Mutating a nanobody against a carboxymuconolactone decarboxylase family protein

The target is a carboxymuconolactone decarboxylase family protein from Senegalimassilia, possibly one domain of it: MAGHAFRLPGHRRVPRHAARCAKLRQRELVTFCYIAAQGGCDAQAKAHVAANLSVGNTKELLVAAVSSDLPFIGYPRTLNALAAIEDASK

The starting nanobody, numbered sequentially along its chain, is: QVQLVESGGGLVQAGGSLRLSCAASGSGASGLQYGWYRQAPGKQRDFLAVITTSGLAAYADSVKGRFTISRDNAKNTAYLQMNSLKVEDTAVYYCAASTRSDPDNPYWGQGTQVTVSS

Here is the predicted structure of the unmutated complex.
């Protein structure tokens, strides 16, 4: 869900550029998490790590997202997702 | 053939700490990535934490902030530092290890018992 600061008193909204950047960062993060959960898509996972970094998401954020999915995706998929993060961050 | 031996388990009071070790030996024991699981009687096995060959780690939410996985490559050993232990942490703790290229076929240890008393 995009940020809610856009409706603060005083008629001012978050600038549309900043809101679009936040939405793009969230979309890229969610896409990476889906790819990691599917498994068997190591090249695609690495590409989506790179896409996340290019829109300003951090390595630490990607690791946190993988950690949140850890009980659901299991040992091999979690490790492959972390490897993709390592390989794309070089 | 890799063998994994867990150690460091035991009885501890709630709020206390333990450090588990998982020593890998045998041919192929270097360059592994590691994970920790636990299983309490009558419950499903819980996946807790993993660490890559270069040291990048991830944790289940239930233990994040209390447990830390680490590794010592010179000793072919992984560790699980467990702090602020609770009675619900009582379980047999298992180490898993695999090569980076074959994460679907991990080696498993025999387990070490951790019992947290109130």
């Amino acid at each position: 869900m995009a940020g809610h600061a856009f409706r603060l008193p005083g008629h001012r909204r978050v600038p549309r550029h900043a809101a679009r950047c936040a939405k793009l960062r969230q979309r890229e993060l969610v896409t990476f998490c889906y790819i990691a959960a599917q498994g068997g898509c190591d090249a695609q996972a690495k590409a989506h790590v790179a896409a996340n970094l290019s829109v300003g998401n951090t390595k630490e954020l990607l690791v946190a997202a993988v950690s949140s999915d850890l009980p659901f995706i299991g040992y091999p998929r979690t490790l492959n997702a972390l490897a993709a993060i390592e390989d794309a961050s070089k | 053939q890799v063998q994994l031996v867990e150690s460091g388990g035991g009885l501890v009071q709630a709020g206390g700490s333990l450090r588990l070790s998982c020593a890998a030996s045998g041919s192929g024991a270097s360059g592994l990535q590691y994970g920790w699981y636990r299983q309490a009687p009558g419950k499903q096995r819980d996946f807790l934490a993993v660490i890559t060959t270069s040291g990048l780690a991830a944790y289940a939410d239930s233990v994040k902030g209390r447990f830390t996985i680490s590794r010592d490559n010179a000793k072919n050993t992984a560790y699980l530092q467990m702090n602020s232990l609770k009675v619900e942490d009582t379980a047999v703790y298992y180490c898993a290890a695999s090569t980076r290229s074959d994460p679907d076929n991990p080696y498993w240890g025999q387990g070490t018992q951790v019992t947290v008393s109130s």

All structures and binding outcomes here are computational predictions, plausible estimates rather than measured results.

The first design carries Gln33Lys in the nanobody's CDR1, where the glutamine makes a backbone hydrogen bond to target Tyr75 and rests against target Leu79. The modelled interaction gets weaker, so the start remains the running best. No reliable pose emerges, perhaps because a positive charge suits this largely nonpolar spot poorly.

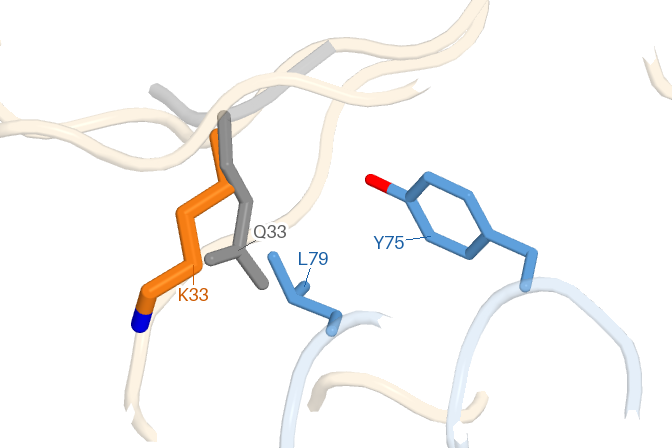
Gln33Lys beside target Tyr75 and Leu79, with the old side chain gray, the new one orange and target residues blue. In every panel, a dashed line is a polar contact in that particular model; the text counts only contacts that most of the models share.

Val50Ile + Arg100Lys alters a CDR2 valine nestled against target Tyr75, Thr78 and Leu79, and a CDR3 arginine salt-bridged to target Glu86 and Asp87. This design is far less likely to bind, by the model, and its placement is uncertain. Isoleucine may crowd the site, or lysine may not replicate arginine's broad, forked reach.

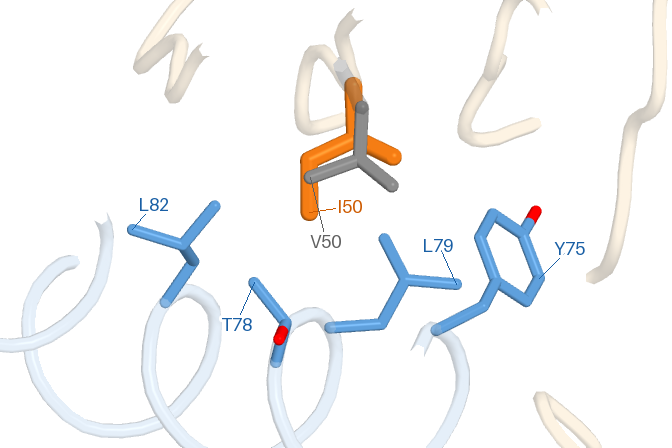
Val50Ile with target Tyr75, Thr78, Leu79 and Leu82.

Arg100Leu + Pro103Leu replaces the same arginine and a CDR3 proline lying on target Pro76. The pair is predicted to destabilize the complex greatly, leaving no dependable pose. Leucine cannot form salt bridges, and losing the proline may also loosen the loop.

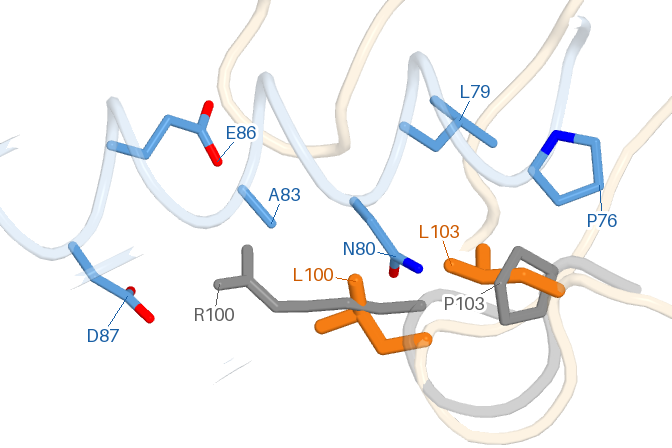
Arg100Leu + Pro103Leu near target Pro76, Glu86 and Asp87.

In CDR2, Ala57Gly + Ala58Gln changes one alanine that grazes target Val63 and Leu82 and another that sits against target Ser67 and Leu82. The modelled interaction becomes much weaker. Without a trustworthy pose, I can only suggest that glutamine lacks room or glycine makes the backbone too flexible.

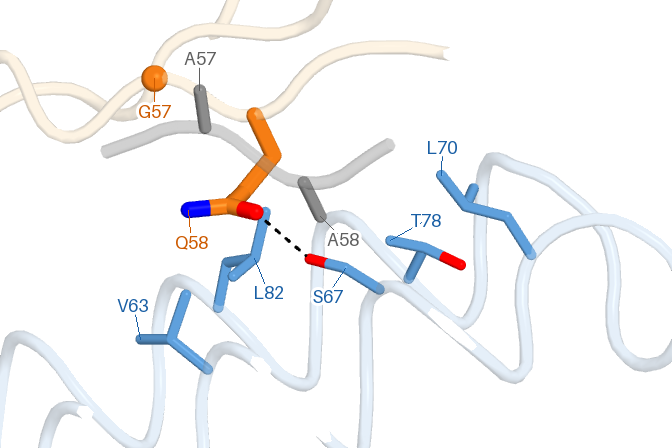
Ala57Gly + Ala58Gln with target Val63, Ser67 and Leu82.

Gly35Asp + Thr52Val involves a CDR1 glycine just brushing target Tyr75 and a CDR2 threonine that contacts target Leu82 and hydrogen-bonds to target Glu86. By the model, binding is much less likely, with no settled pose. Valine lacks the threonine's hydroxyl, while aspartate may bury a charge beside the target's ring.

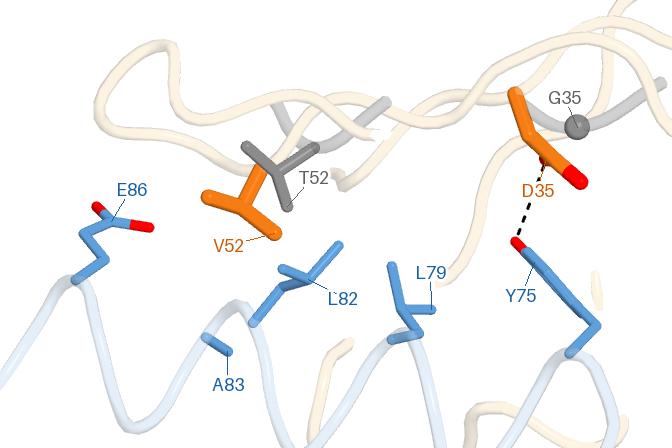
Gly35Asp + Thr52Val near target Tyr75, Leu82 and Glu86.

Tyr34Trp + Pro103Asp enlarges a CDR1 residue at the fringe of target Tyr75 and replaces the proline on target Pro76. The predicted complex is strongly destabilized and its arrangement unclear. Aspartate is probably a poor partner for a proline ring, though tryptophan could also disturb the nanobody's own packing.

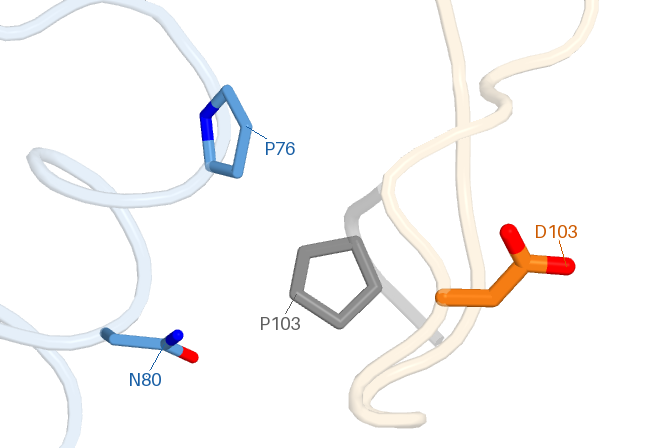
Pro103Asp, laid onto the earlier design's pose, with target Pro76 and Asn80.

Tyr59Trp + Ser98Pro changes a CDR2 tyrosine with a backbone hydrogen bond to target Ser67, and a CDR3 serine that holds target Tyr75 by packing and hydrogen bonds. The modelled interaction weakens sharply, and no convincing pose is found. Proline has neither a hydroxyl nor an amide hydrogen to offer, although the bulky tryptophan may share responsibility.

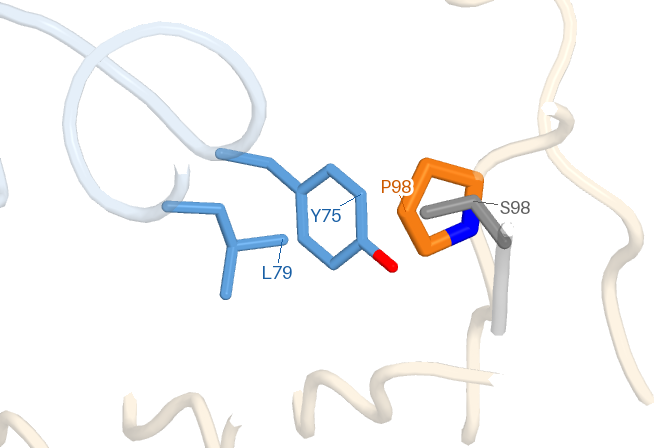
Ser98Pro, laid onto the earlier design's pose, with target Tyr75 and Leu79.

Tyr59Ile changes only that tyrosine bonded to target Ser67. The design is more likely to bind, by the model, and becomes the running best. Isoleucine only skims target Ser67 and Leu70, but the nanobody's framework Asp61 now touches and hydrogen-bonds to target Ser68. The smaller side chain may let this edge settle differently.

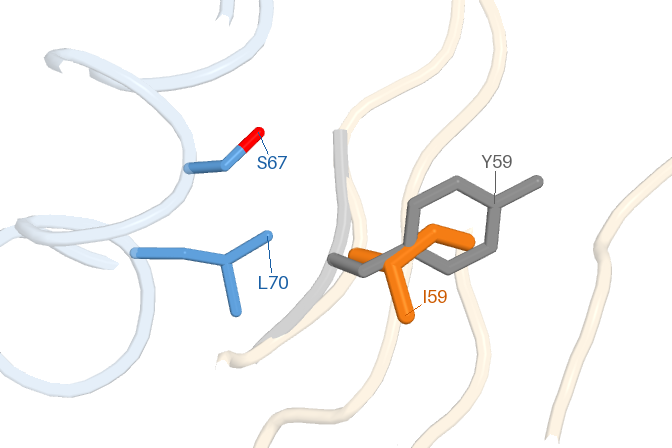
Tyr59Ile beside target Ser67 and Leu70.

With Ile59 in place, Ala96Phe enlarges a CDR3 alanine that contacts target Tyr75. The modelled interaction is essentially unchanged, and the mutation is not kept. Phenylalanine and the nanobody's Trp108 both meet that tyrosine, but nanobody Gln33 and Val50 lose contacts with it, and Phe47 leaves target Gly74. The gains and losses seem to cancel.

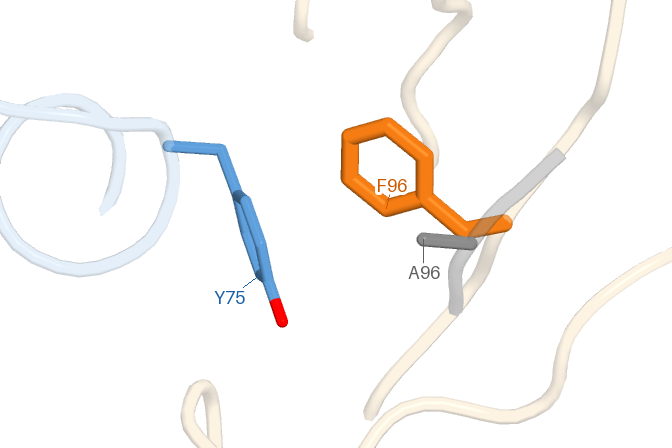
Ala96Phe beside target Tyr75.

Val50Leu + Ile51Met changes the valine against target Tyr75, Thr78 and Leu79, and its neighbour, which hardly reaches Leu79. Together they are predicted to destabilize the complex severely. The new leucine adds target Leu70 and methionine stays peripheral, but nanobody Phe47, Thr52 and Ser98 each lose a contact. Extra bulk may be wedging the surfaces apart.

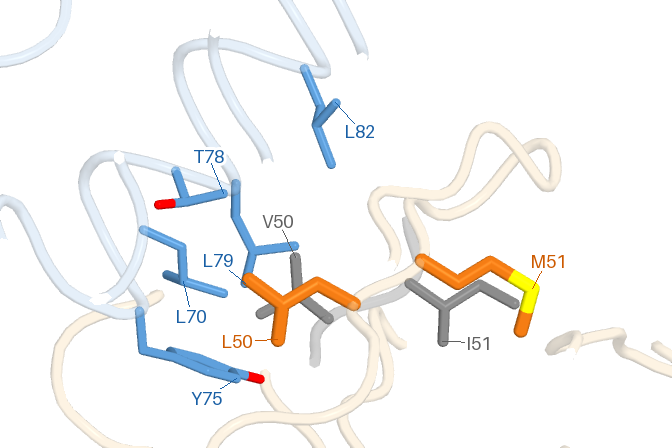
Val50Leu + Ile51Met with target Leu70, Tyr75, Thr78 and Leu79.

Leu56Phe + Asp104Gly replaces a CDR2 leucine spread across target Lys59, Val63, Leu82, Ile85 and Glu86, and a CDR3 aspartate on target Pro76. The model makes this design less likely to bind. Phenylalanine misses target Lys59 and Leu82, and glycine scarcely reaches Pro76, so poorer packing at either site could be responsible.

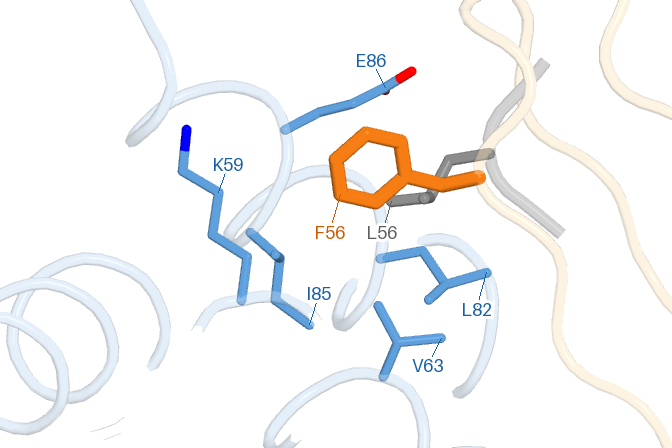
Leu56Phe among target Lys59, Val63, Leu82, Ile85 and Glu86.

Ser54Glu + Asp104Tyr changes a CDR2 serine hydrogen-bonded to target Glu86, along with the aspartate on target Pro76. The modelled interaction gets stronger, making this the running best. The new glutamate forms a salt bridge with target Lys90, despite sitting near the like charge of Glu86, while nanobody Arg100 slips off target Ala83. Tyrosine keeps the Pro76 contact, and aromatic rings often stack well on proline. Either mutation could supply the gain.

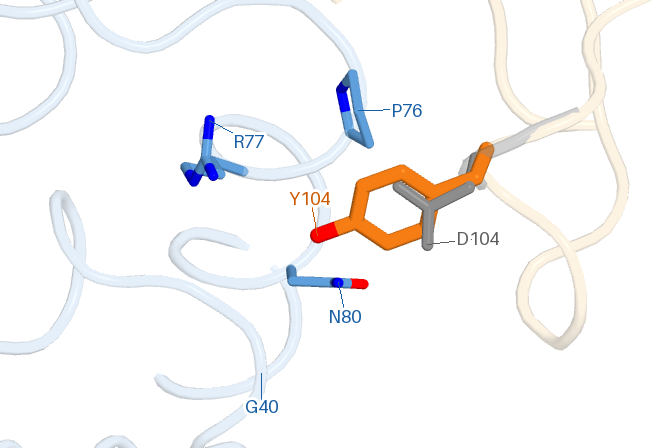
Asp104Tyr with target Gly40, Pro76, Arg77 and Asn80.

From there, Ile51Phe + Tyr104His alters the isoleucine at the margin of target Leu79 and the tyrosine on target Pro76. The pair is predicted to destabilize the complex. Both replacements keep the same partners, so the contacts offer no explanation. Histidine's smaller ring may cover less, or phenylalanine may strain CDR2.

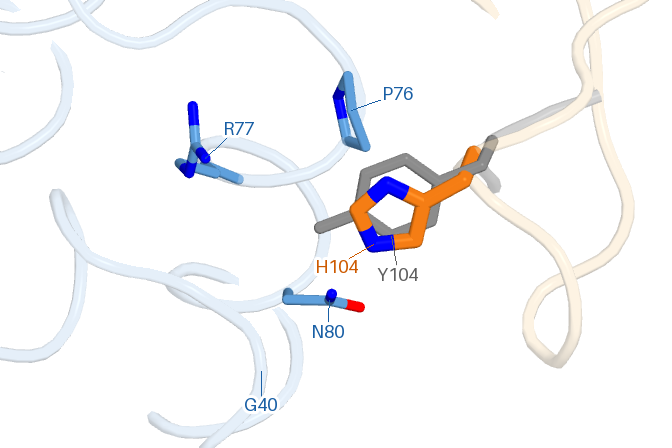
Tyr104His with target Gly40, Pro76, Arg77 and Asn80.

Tyr34Phe removes the hydroxyl from the CDR1 tyrosine that lightly touches target Tyr75. By the model, binding is about as likely as before, and the running best stands. The contact stays marginal, suggesting that this hydroxyl contributes little.

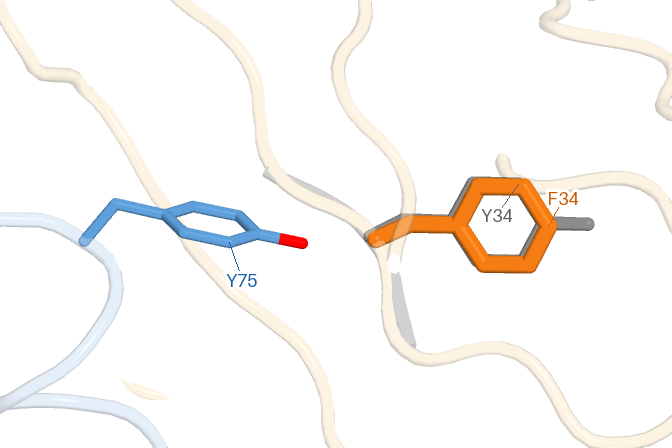
Tyr34Phe near target Tyr75.

Val50Ala + Thr53Val shortens the valine against target Tyr75, Thr78 and Leu79 and replaces a CDR2 threonine with no stable target contact. This is predicted to stabilize the complex, and it becomes the running best. Alanine retains only target Leu79, Val53 stays clear, and the nanobody's framework Tyr37 gains a hydrogen bond to the backbone of target Tyr75. Less bulk may allow a closer approach, consistent with the poor showing of isoleucine and leucine at 50, though none was tested alone.

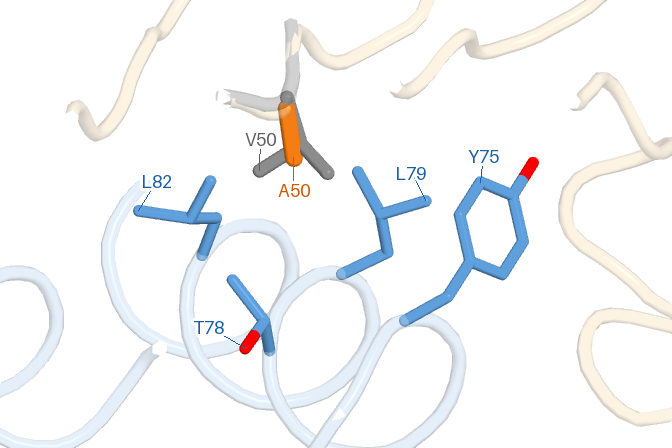
Val50Ala with target Tyr75, Thr78, Leu79 and Leu82.

On that background, Thr52Ile + Pro103Val replaces the threonine bonded to target Glu86 and the proline on target Pro76. The modelled interaction weakens. Both new residues reach target Leu79, isoleucine adds target Ala83, and nanobody Val53 and Arg100 pick up contacts with Glu86. However, the threonine's hydrogen bond disappears, as do those from nanobody Gln33 and Tyr37 to target Tyr75. The added contacts apparently cannot make up for them.

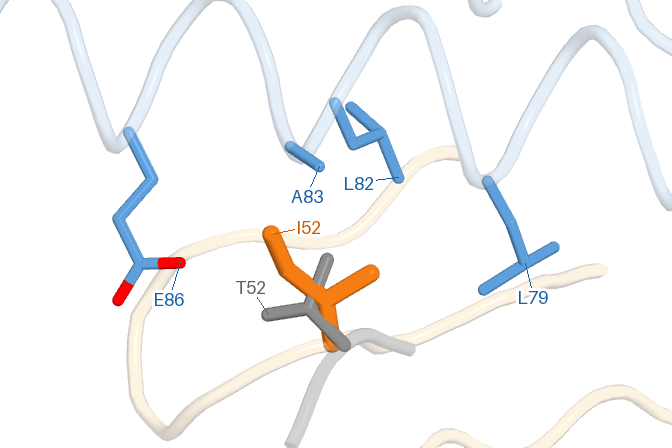
Thr52Ile among target Leu79, Leu82, Ala83 and Glu86.

Ala57Ile + Tyr104Asn changes the alanine skirting target Val63 and Leu82 and the tyrosine on target Pro76. The design is less likely to bind, by the model. The same partners remain, leaving the cause open, though losing tyrosine's broad ring would fit the earlier result with histidine.

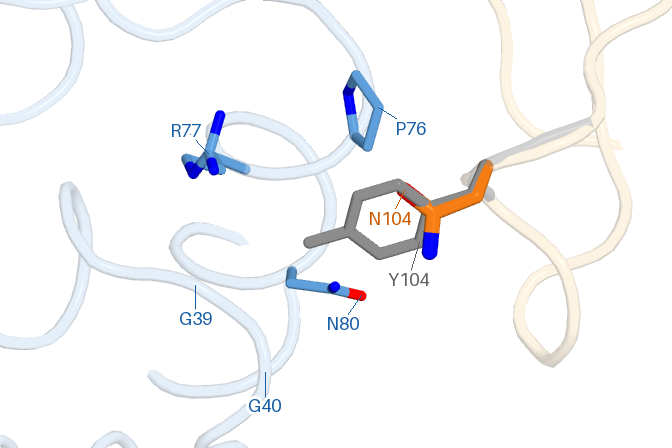
Tyr104Asn with target Gly39, Gly40, Pro76, Arg77 and Asn80.

The best design overall carries Val50Ala + Thr53Val + Ser54Glu + Tyr59Ile + Asp104Tyr. By the model, it has a confidently placed interface and is far more likely to bind than the start. Its sequence is: QVQLVESGGGLVQAGGSLRLSCAASGSGASGLQYGWYRQAPGKQRDFLAAITVEGLAAIADSVKGRFTISRDNAKNTAYLQMNSLKVEDTAVYYCAASTRSDPYNPYWGQGTQVTVSS

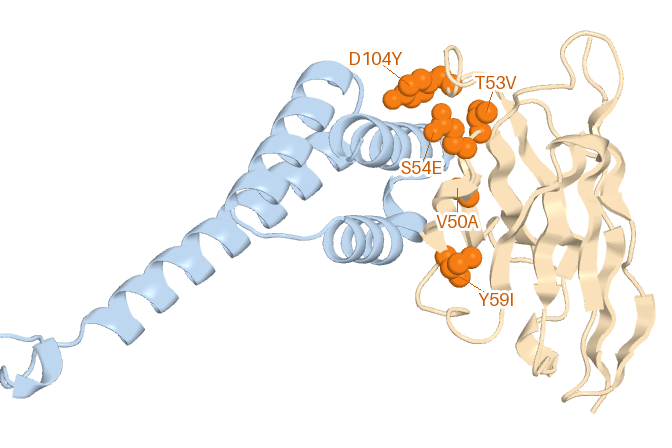
The final complex, with the target pale blue, the nanobody pale orange and side chains that differ from the start as orange spheres.

The predictions favor a close fit around target Tyr75, with hydrogen bonds from nanobody Gln33, Tyr37 and Ser98, and packing from Phe47, Ala96 and Pro106. Along the target's helical surface, they favor small nanobody residues at 50 and 58, leucine at 56, and isoleucine over tyrosine at 59, with Asp61 reaching target Ser68. Target Pro76 appears best served by nanobody Pro103 and Tyr104. The target's charged patch seems to want a hydroxyl at nanobody position 52 for Glu86, arginine at 100 for Asp87, and possibly glutamate at 54 for Lys90.

The model disfavors lysine at nanobody position 33 and designs that add bulk at 50 or 58, replace Pro103, or trade hydrogen bonds around target Tyr75 for more hydrophobic contact. Most of these preferences come from paired mutations, so they remain inferences about the individual positions.